# Minibinder mutations against a Bacteroidota acylphosphatase

Target, an acylphosphatase from Bacteroidota: MTDFKAYRIKVLGKVQGVFFRKHTQEKATVLGLVGTVENLKDGSVLINAEGEETALSNLLNWCYEGSPASVVSDVKHEEIKSVGYSSFSIKR

Starting binder: KLSPEEKIRIIDEMAEILKKQAPKVIKNVSPKEIEEVKREVGDDYNDFLFLLLQKFPEKFDMKKILKELEKNLPGITLEEILEMVKIFMNQQ

Predicted complex (target, then binder):
């Protein structure tokens, strides 16, 4: 709790149309994280997540595996300022 | 085990085949159930098609799907195709 942080994570590969956003929401919720996940027009998935730093690291590590049907080629992240989300949701 | 390239080929071909059957399936699933599927996966049409298959597999012609996958994916065995189909069918 003393290490509340926010990450912006970009996931590259075959990551759209493979339930990636749905699995991200499920994983983030179990980890106690809040934020959003969305498909970007360039074919990547963008995650804005905030919460406890260990939980964020676990989500980041999961992104390298991705959903069962996905093929993840790269994961990029940066620390950002928190927004104050109340839940973890799929953004259109 | 499937290579990343084989997974991508199966995913893309499966989506194309499902698109051909989708109009008939959508007519035979209630508008309320269609809206619920859309809400669960958001705005990605391939996510929508795969969730529709997962929730209403009896509305699809599975024999034809498998036959077309096998025909259109030379060098990929039926067993490998079935492994990928099971992944989509078991993604809650």
């Amino acid at each position: 709790m003393t290490d509340f942080k926010a990450y912006r994570i970009k996931v590259l590969g075959k990551v759209q149309g493979v339930f990636f956003r749905k699995h991200t929401q499920e994983k983030a919720t179990v980890l106690g994280l809040v934020g959003t996940v969305e498909n970007l027009k360039d074919g990547s998935v963008l995650i804005n997540a905030e919460g406890e730093e260990t939980a964020l690291s676990n989500l980041l590590n999961w992104c390298y595996e991705g959903s069962p049907a996905s093929v993840v080629s790269d994961v990029k992240h940066e620390e950002i300022k928190s927004v104050g989300y109340s839940s973890f949701s799929i953004k259109r | 085990k499937l290579s990343p390239e084989e997974k991508i080929r199966i995913i893309d071909e499966m989506a194309e085949i499902l698109k051909k059957q989708a109009p008939k399936v959508i007519k035979n699933v209630s508008p309320k159930e269609i809206e619920e599927v859309k809400r669960e996966v958001g705005d990605d049409y391939n996510d929508f098609l795969f969730l529709l298959l997962q929730k209403f597999p009896e509305k699809f012609d599975m024999k034809k799907i498998l036959k077309e996958l096998e025909k259109n994916l030379p060098g990929i065995t039926l067993e490998e195709i079935l492994e990928m189909v099971k992944i989509f069918m078991n993604q809650q």

All structures and outcomes here were computed predictions, and none was measured in a lab.

1. The first candidate carried F88T in binder helix 5, where the phenylalanine rested against target A69. The mutation was predicted to be harmful, and the starting design remained the running best. The model could not place the candidate reliably; threonine was perhaps too small or polar here.

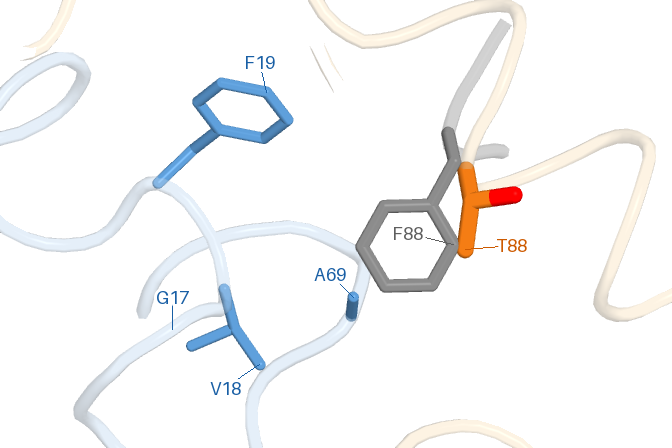
F88T near target G17, V18, F19 and A69, with the old side chain gray, the new one orange and target residues blue. These views use one predicted model apiece and draw its polar contacts as dashes; a bond that most other predictions lack is treated as absent in the text.

2. K7L replaced a helix 1 lysine that touched target A69 and V71 and hydrogen-bonded to the backbone of P68 and S70. Predicted affinity decreased sharply, and no dependable complex emerged. Leucine's side chain cannot donate hydrogen bonds, which may have cost the binder its hold on this target loop.

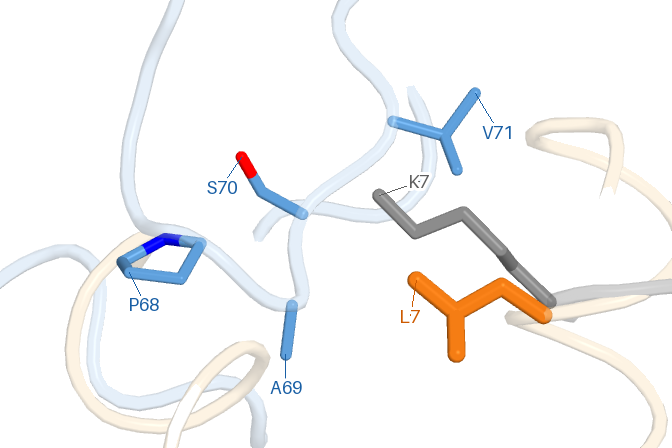
K7L overlaid on the earlier pose, with target P68, A69, S70 and V71.

3. E40D shortened the binder's salt-bridge partner for target K22, while D43E lengthened a residue that paired with target R21 and touched R92. This candidate was expected to be a much weaker binder, and its placement was uncertain. Both charges survived, suggesting that reach or local shape mattered, but neither mutation was isolated.

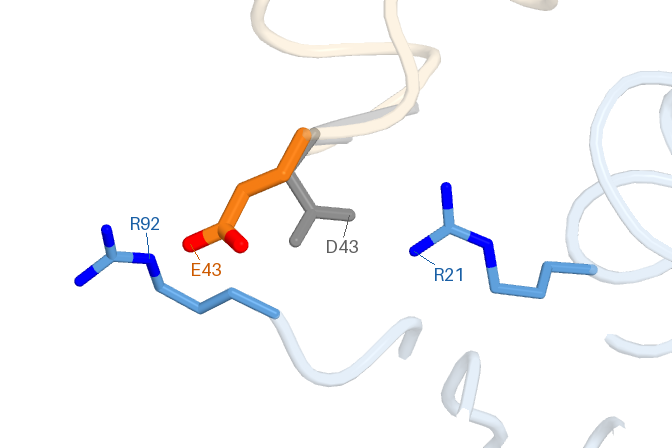
D43E overlaid on the earlier pose, with target R21 and R92.

4. K7T removed the lysine beside target residues P68 to V71. It came with D47Q in helix 3, where the aspartate touched target G17 and F19, hydrogen-bonded to the V18 and F19 backbone, and formed a salt bridge with R21. The pair was predicted to impair binding severely. No reliable arrangement was found, and losing either charged group could have been responsible.

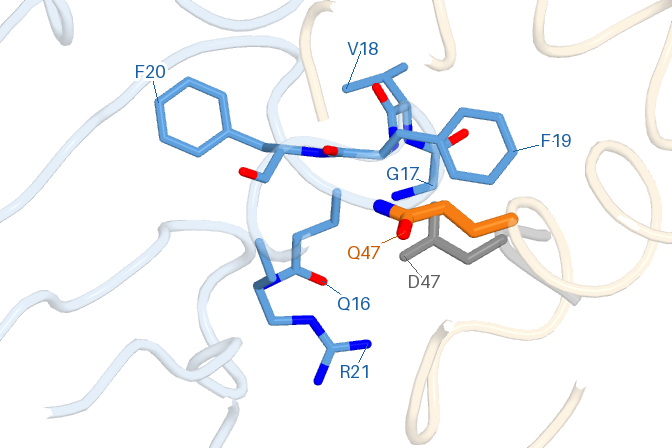
D47Q overlaid on the earlier pose, with target residues Q16 through R21.

5. F50I and F88R replaced binder rings that lay against target F19 and A69, respectively. By the model, the candidate was far less likely to bind. Its position was unresolved, so lost nonpolar surface and a poorly accommodated charge were both possible causes.

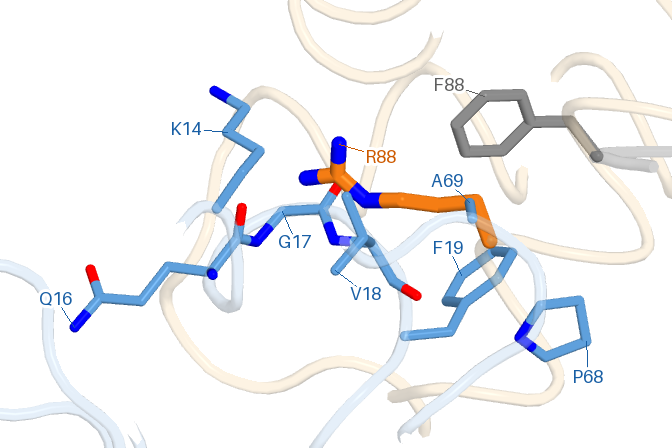
F88R overlaid on the earlier pose, with target residues including V18, F19, P68 and A69.

6. I11K put a charge where helix 1 met target K14 and V18, and D47E lengthened the aspartate that engaged target G17, V18, F19 and R21. Together they were predicted to be very harmful, leaving no trustworthy pose. Repulsion between binder K11 and target K14 was plausible, although this candidate could not separate the mutations.

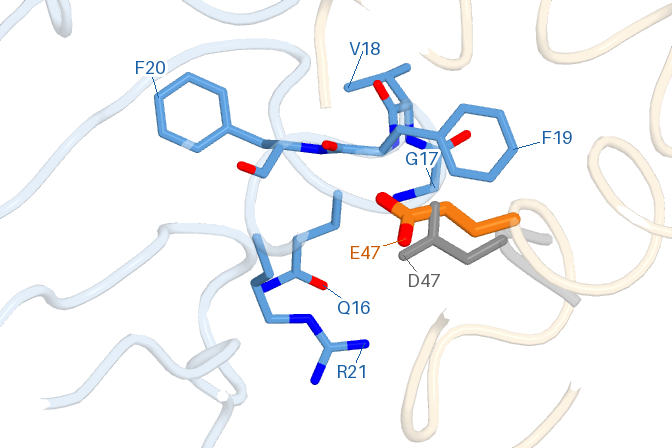
D47E overlaid on the earlier pose, with target residues Q16 through R21.

7. I8D changed a helix 1 isoleucine that leaned on target K14. Predicted affinity decreased greatly, and the model settled on no clear complex. Although aspartate could in principle pair with lysine, nonpolar contact with the lysine's long carbon chain may have mattered more.

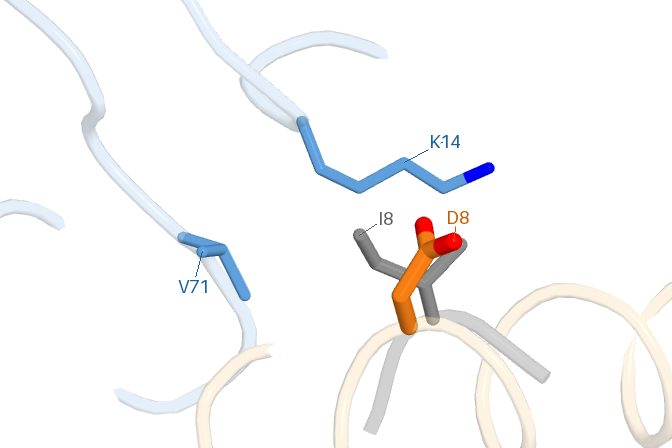
I8D with target K14 and V71.

8. Q91Y altered a residue near the binder's C-terminus that contacted target F19, H23 and P68. It was predicted to be harmless but offered no clear gain and was not kept. The tyrosine retained F19 and H23, gave up P68, and touched and hydrogen-bonded to target K22, apparently an even trade.

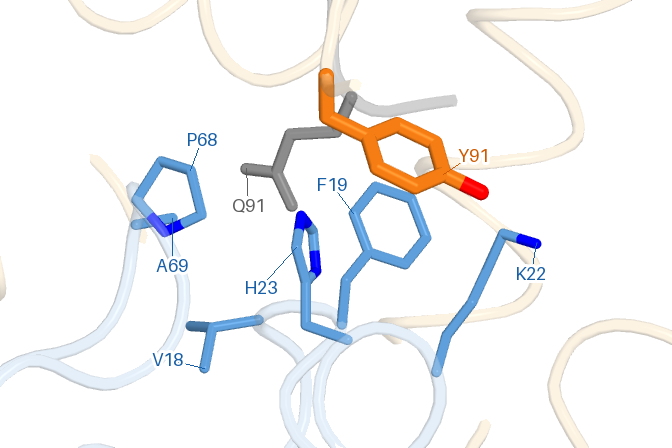
Q91Y with target residues including F19, K22, H23 and P68.

9. Y45E and N46G changed neighbors in helix 3, where Y45 had no consistent target contact and N46 sat against target G17. This candidate was expected to be a much stronger binder and became the running best. E45 likewise made no stable contact, and G46 only grazed G17. Binder R39 gained a backbone hydrogen bond with target R92, while binder K7 lost its contacts with target A69 and S70, and binder E40 stopped packing against target K22. Removing the side chain at 46 may have eased the helix's fit against the target loop, but neither mutation could be credited alone.

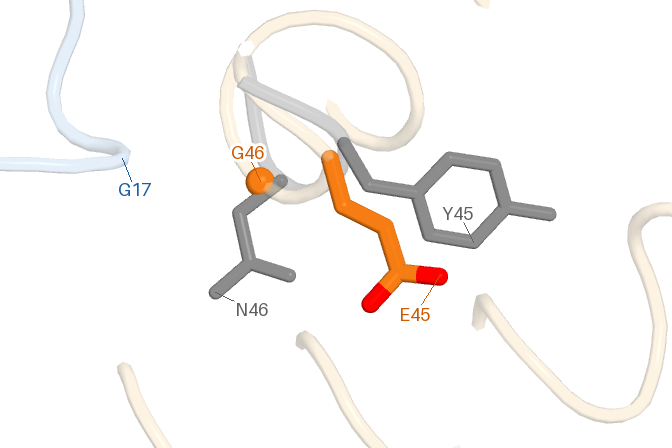
N46G and Y45E with target G17.

10. On that new background, D43F replaced a binder loop aspartate that formed a salt bridge with target R21. The mutation was predicted to impair binding and was dropped. The ring lay against target R92, and binder K7 regained its hydrogen bond to the target S70 backbone, but these presumably did not offset losing a negative charge near two arginines.

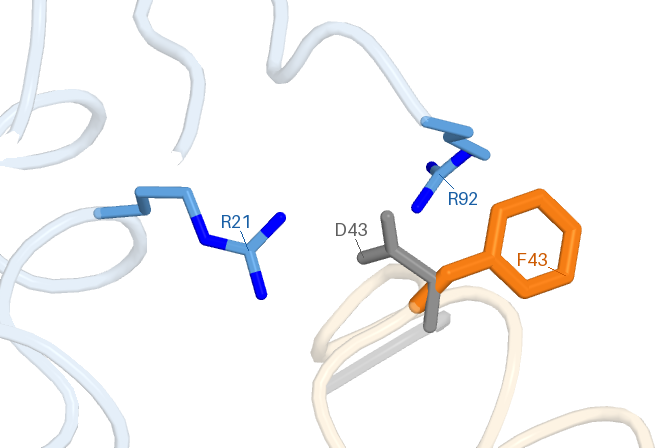
D43F with target R21 and R92.

11. M14F changed a helix 1 methionine with no lasting target contact. Predicted affinity increased, and the mutation joined the running best. The phenylalanine made no regular contact either, and the bond between binder R39 and target R92 disappeared. The contacts did not explain the gain; better packing within the binder was one possibility.

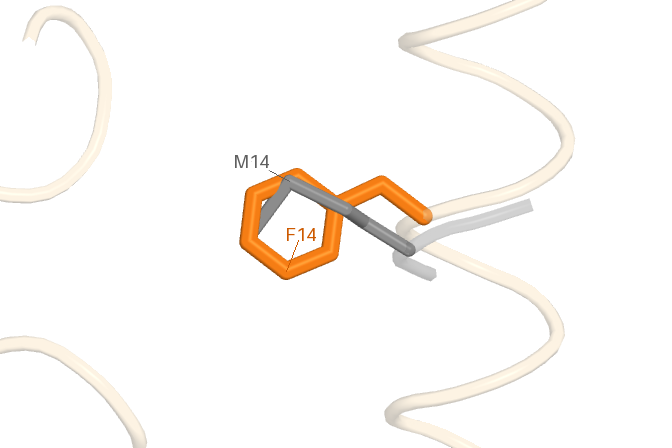
M14F, with no target residue close enough to be drawn.

12. D47E, now alone, extended the aspartate that engaged target G17, V18, F19 and R21. Predicted affinity was about unchanged, so D47 stayed. Glutamate lost the hydrogen bond to the V18 backbone but preserved the other contacts, which seemed sufficient here. This hinted that I11K had been the larger problem in candidate 6, though the backgrounds differed.

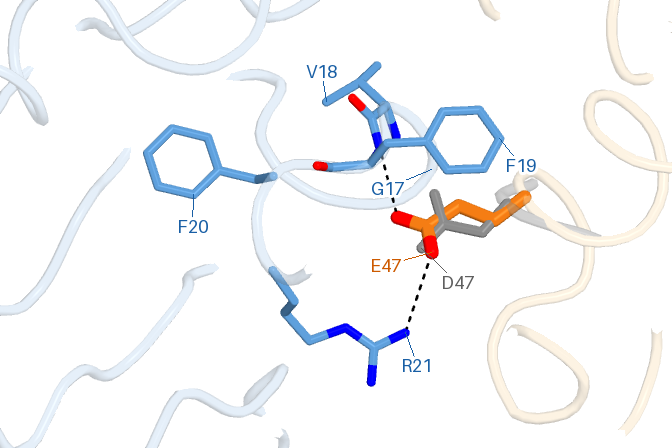
D47E with target residues G17 through R21.

13. V41T altered a helix 2 valine that by then only brushed target F19, R21 and R92. It was predicted to be helpful and was carried into the running best. T41 made a backbone hydrogen bond with target R21, and binder R39 recovered its own with target R92. Threonine, similar in shape but more polar, may have let helix 2 sit more comfortably beside these arginines.

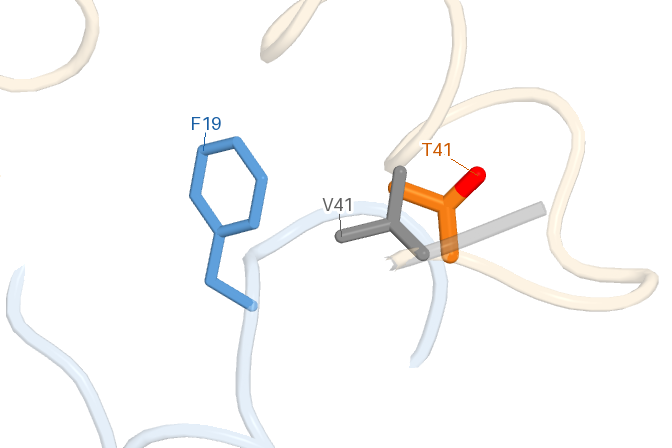
V41T with target F19.

14. P4W put a bulky ring early in helix 1, where proline scarcely reached target V71. The candidate was less likely to bind, by the model, and was set aside. Tryptophan pressed against target V71 and S73, and binder D43 regained its salt bridge with target R21, so the contacts did not account for the decline.

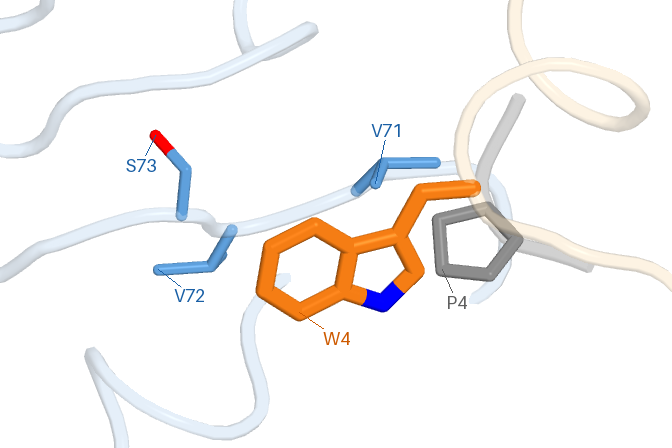
P4W with target V71, V72 and S73.

15. E16K reversed the charge of a helix 1 residue without a stable target contact. The mutation was predicted to be harmless, with no clear benefit, and the running best stood. Lysine found no regular partner on the target either, probably explaining the indifference.

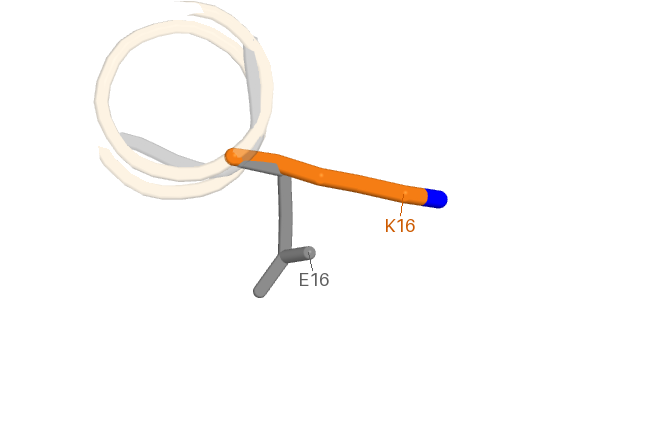
E16K, with no target residue near enough to be shown.

16. D12Y replaced the helix 1 aspartate that formed a salt bridge with target K14. The result was expected to be a weaker binder and was not kept. Tyrosine still touched K14, and binder D43 paired with target R21 again, but packing appeared to be a poor substitute for an opposite charge at K14.

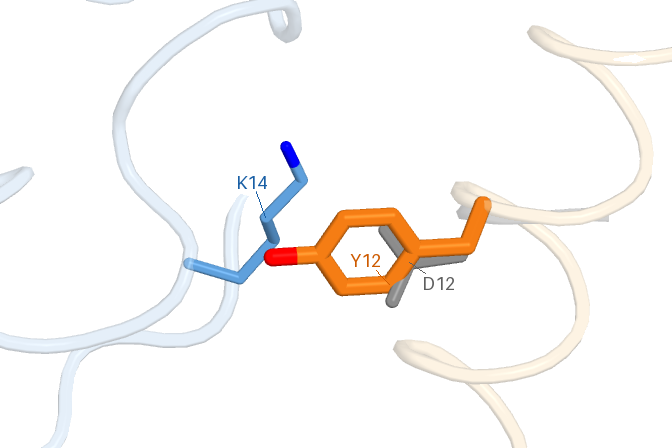
D12Y with target K14.

17. D47E was tried with T41 now present, the aspartate still holding target G17, V18, F19 and R21. This time predicted affinity decreased, and D47 was retained. As in candidate 12, only the hydrogen bond to the V18 backbone was lost, so the contacts did not explain the different outcome. The fit with T41 may have been less tolerant of a longer side chain.

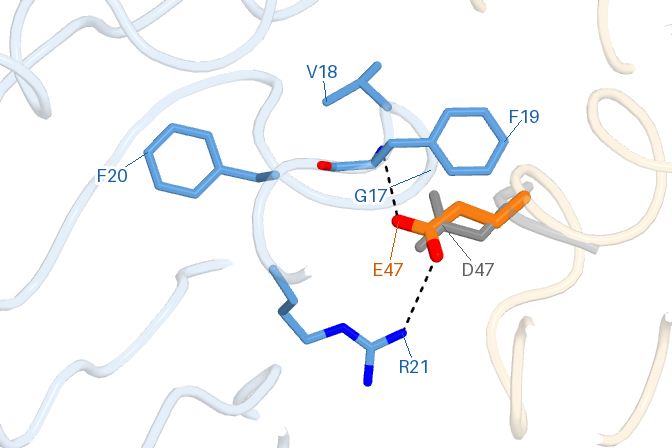
D47E beside target G17, V18, F19, F20 and R21.

18. F88L shrank the helix 5 residue that now rested on target V18 and A69. By the model, the candidate was about as likely to bind, and F88 stayed. Leucine kept only the A69 contact. Set beside F88T on the starting background, this suggested that nonpolar bulk mattered more than an aromatic ring.

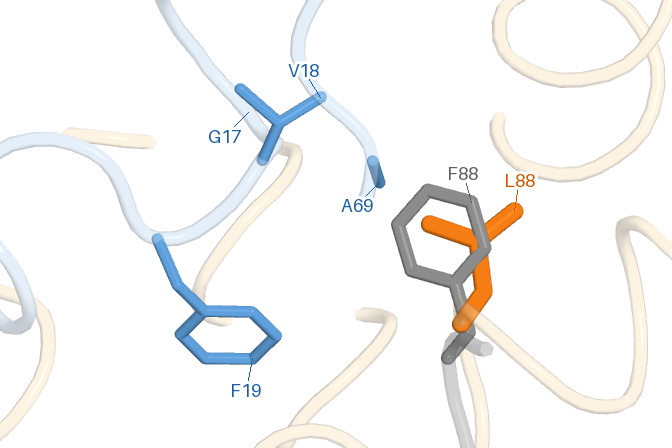
F88L with target G17, V18, F19 and A69.

The best design overall was candidate 13, which carried M14F, V41T, Y45E and N46G and was expected to be a much stronger binder than the starting design.

Final binder: KLSPEEKIRIIDEFAEILKKQAPKVIKNVSPKEIEEVKRETGDDEGDFLFLLLQKFPEKFDMKKILKELEKNLPGITLEEILEMVKIFMNQQ

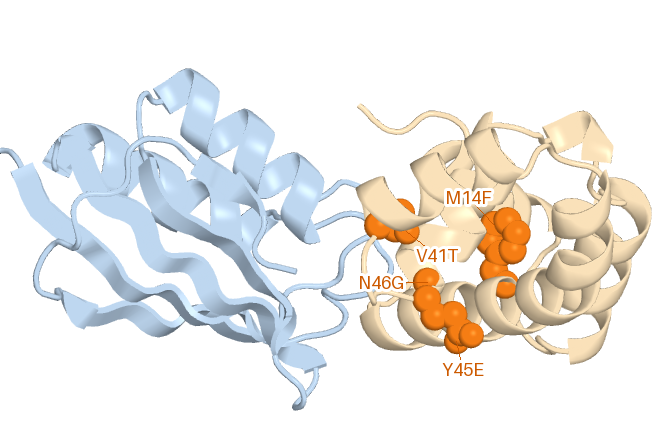
The final complex, with the target pale blue, the binder pale orange and side chains that differ from the start as orange spheres.

The predictions favored a binder that gripped the target stretch from K14 to R21 with acids supported by nonpolar side chains. Binder position 47 was best served by aspartate, which reached both the target's V18 and F19 backbone and R21; glutamate was tolerated in only one background. Nearby, binder D44 hydrogen-bonded to target G17 and N39, while binder F50 and L51 covered target F19. Target K14 suited nonpolar residues at binder positions 8 and 11 and an acid at 12. Along the target loop from P68 to V71, the model preferred lysine at binder position 7 and a sizable hydrophobic residue at 88, alongside I87.

The predictions also favored threonine at binder position 41, phenylalanine at 14, and glycine at 46 together with glutamate at 45, while positions 16 and 91 accepted the substitutions tried. They argued against trading the acids at 12 or 43 for aromatic rings, putting small polar residues at 8 or 88, swapping the acid lengths at 40 and 43 together, or placing tryptophan at 4, despite its extra contacts.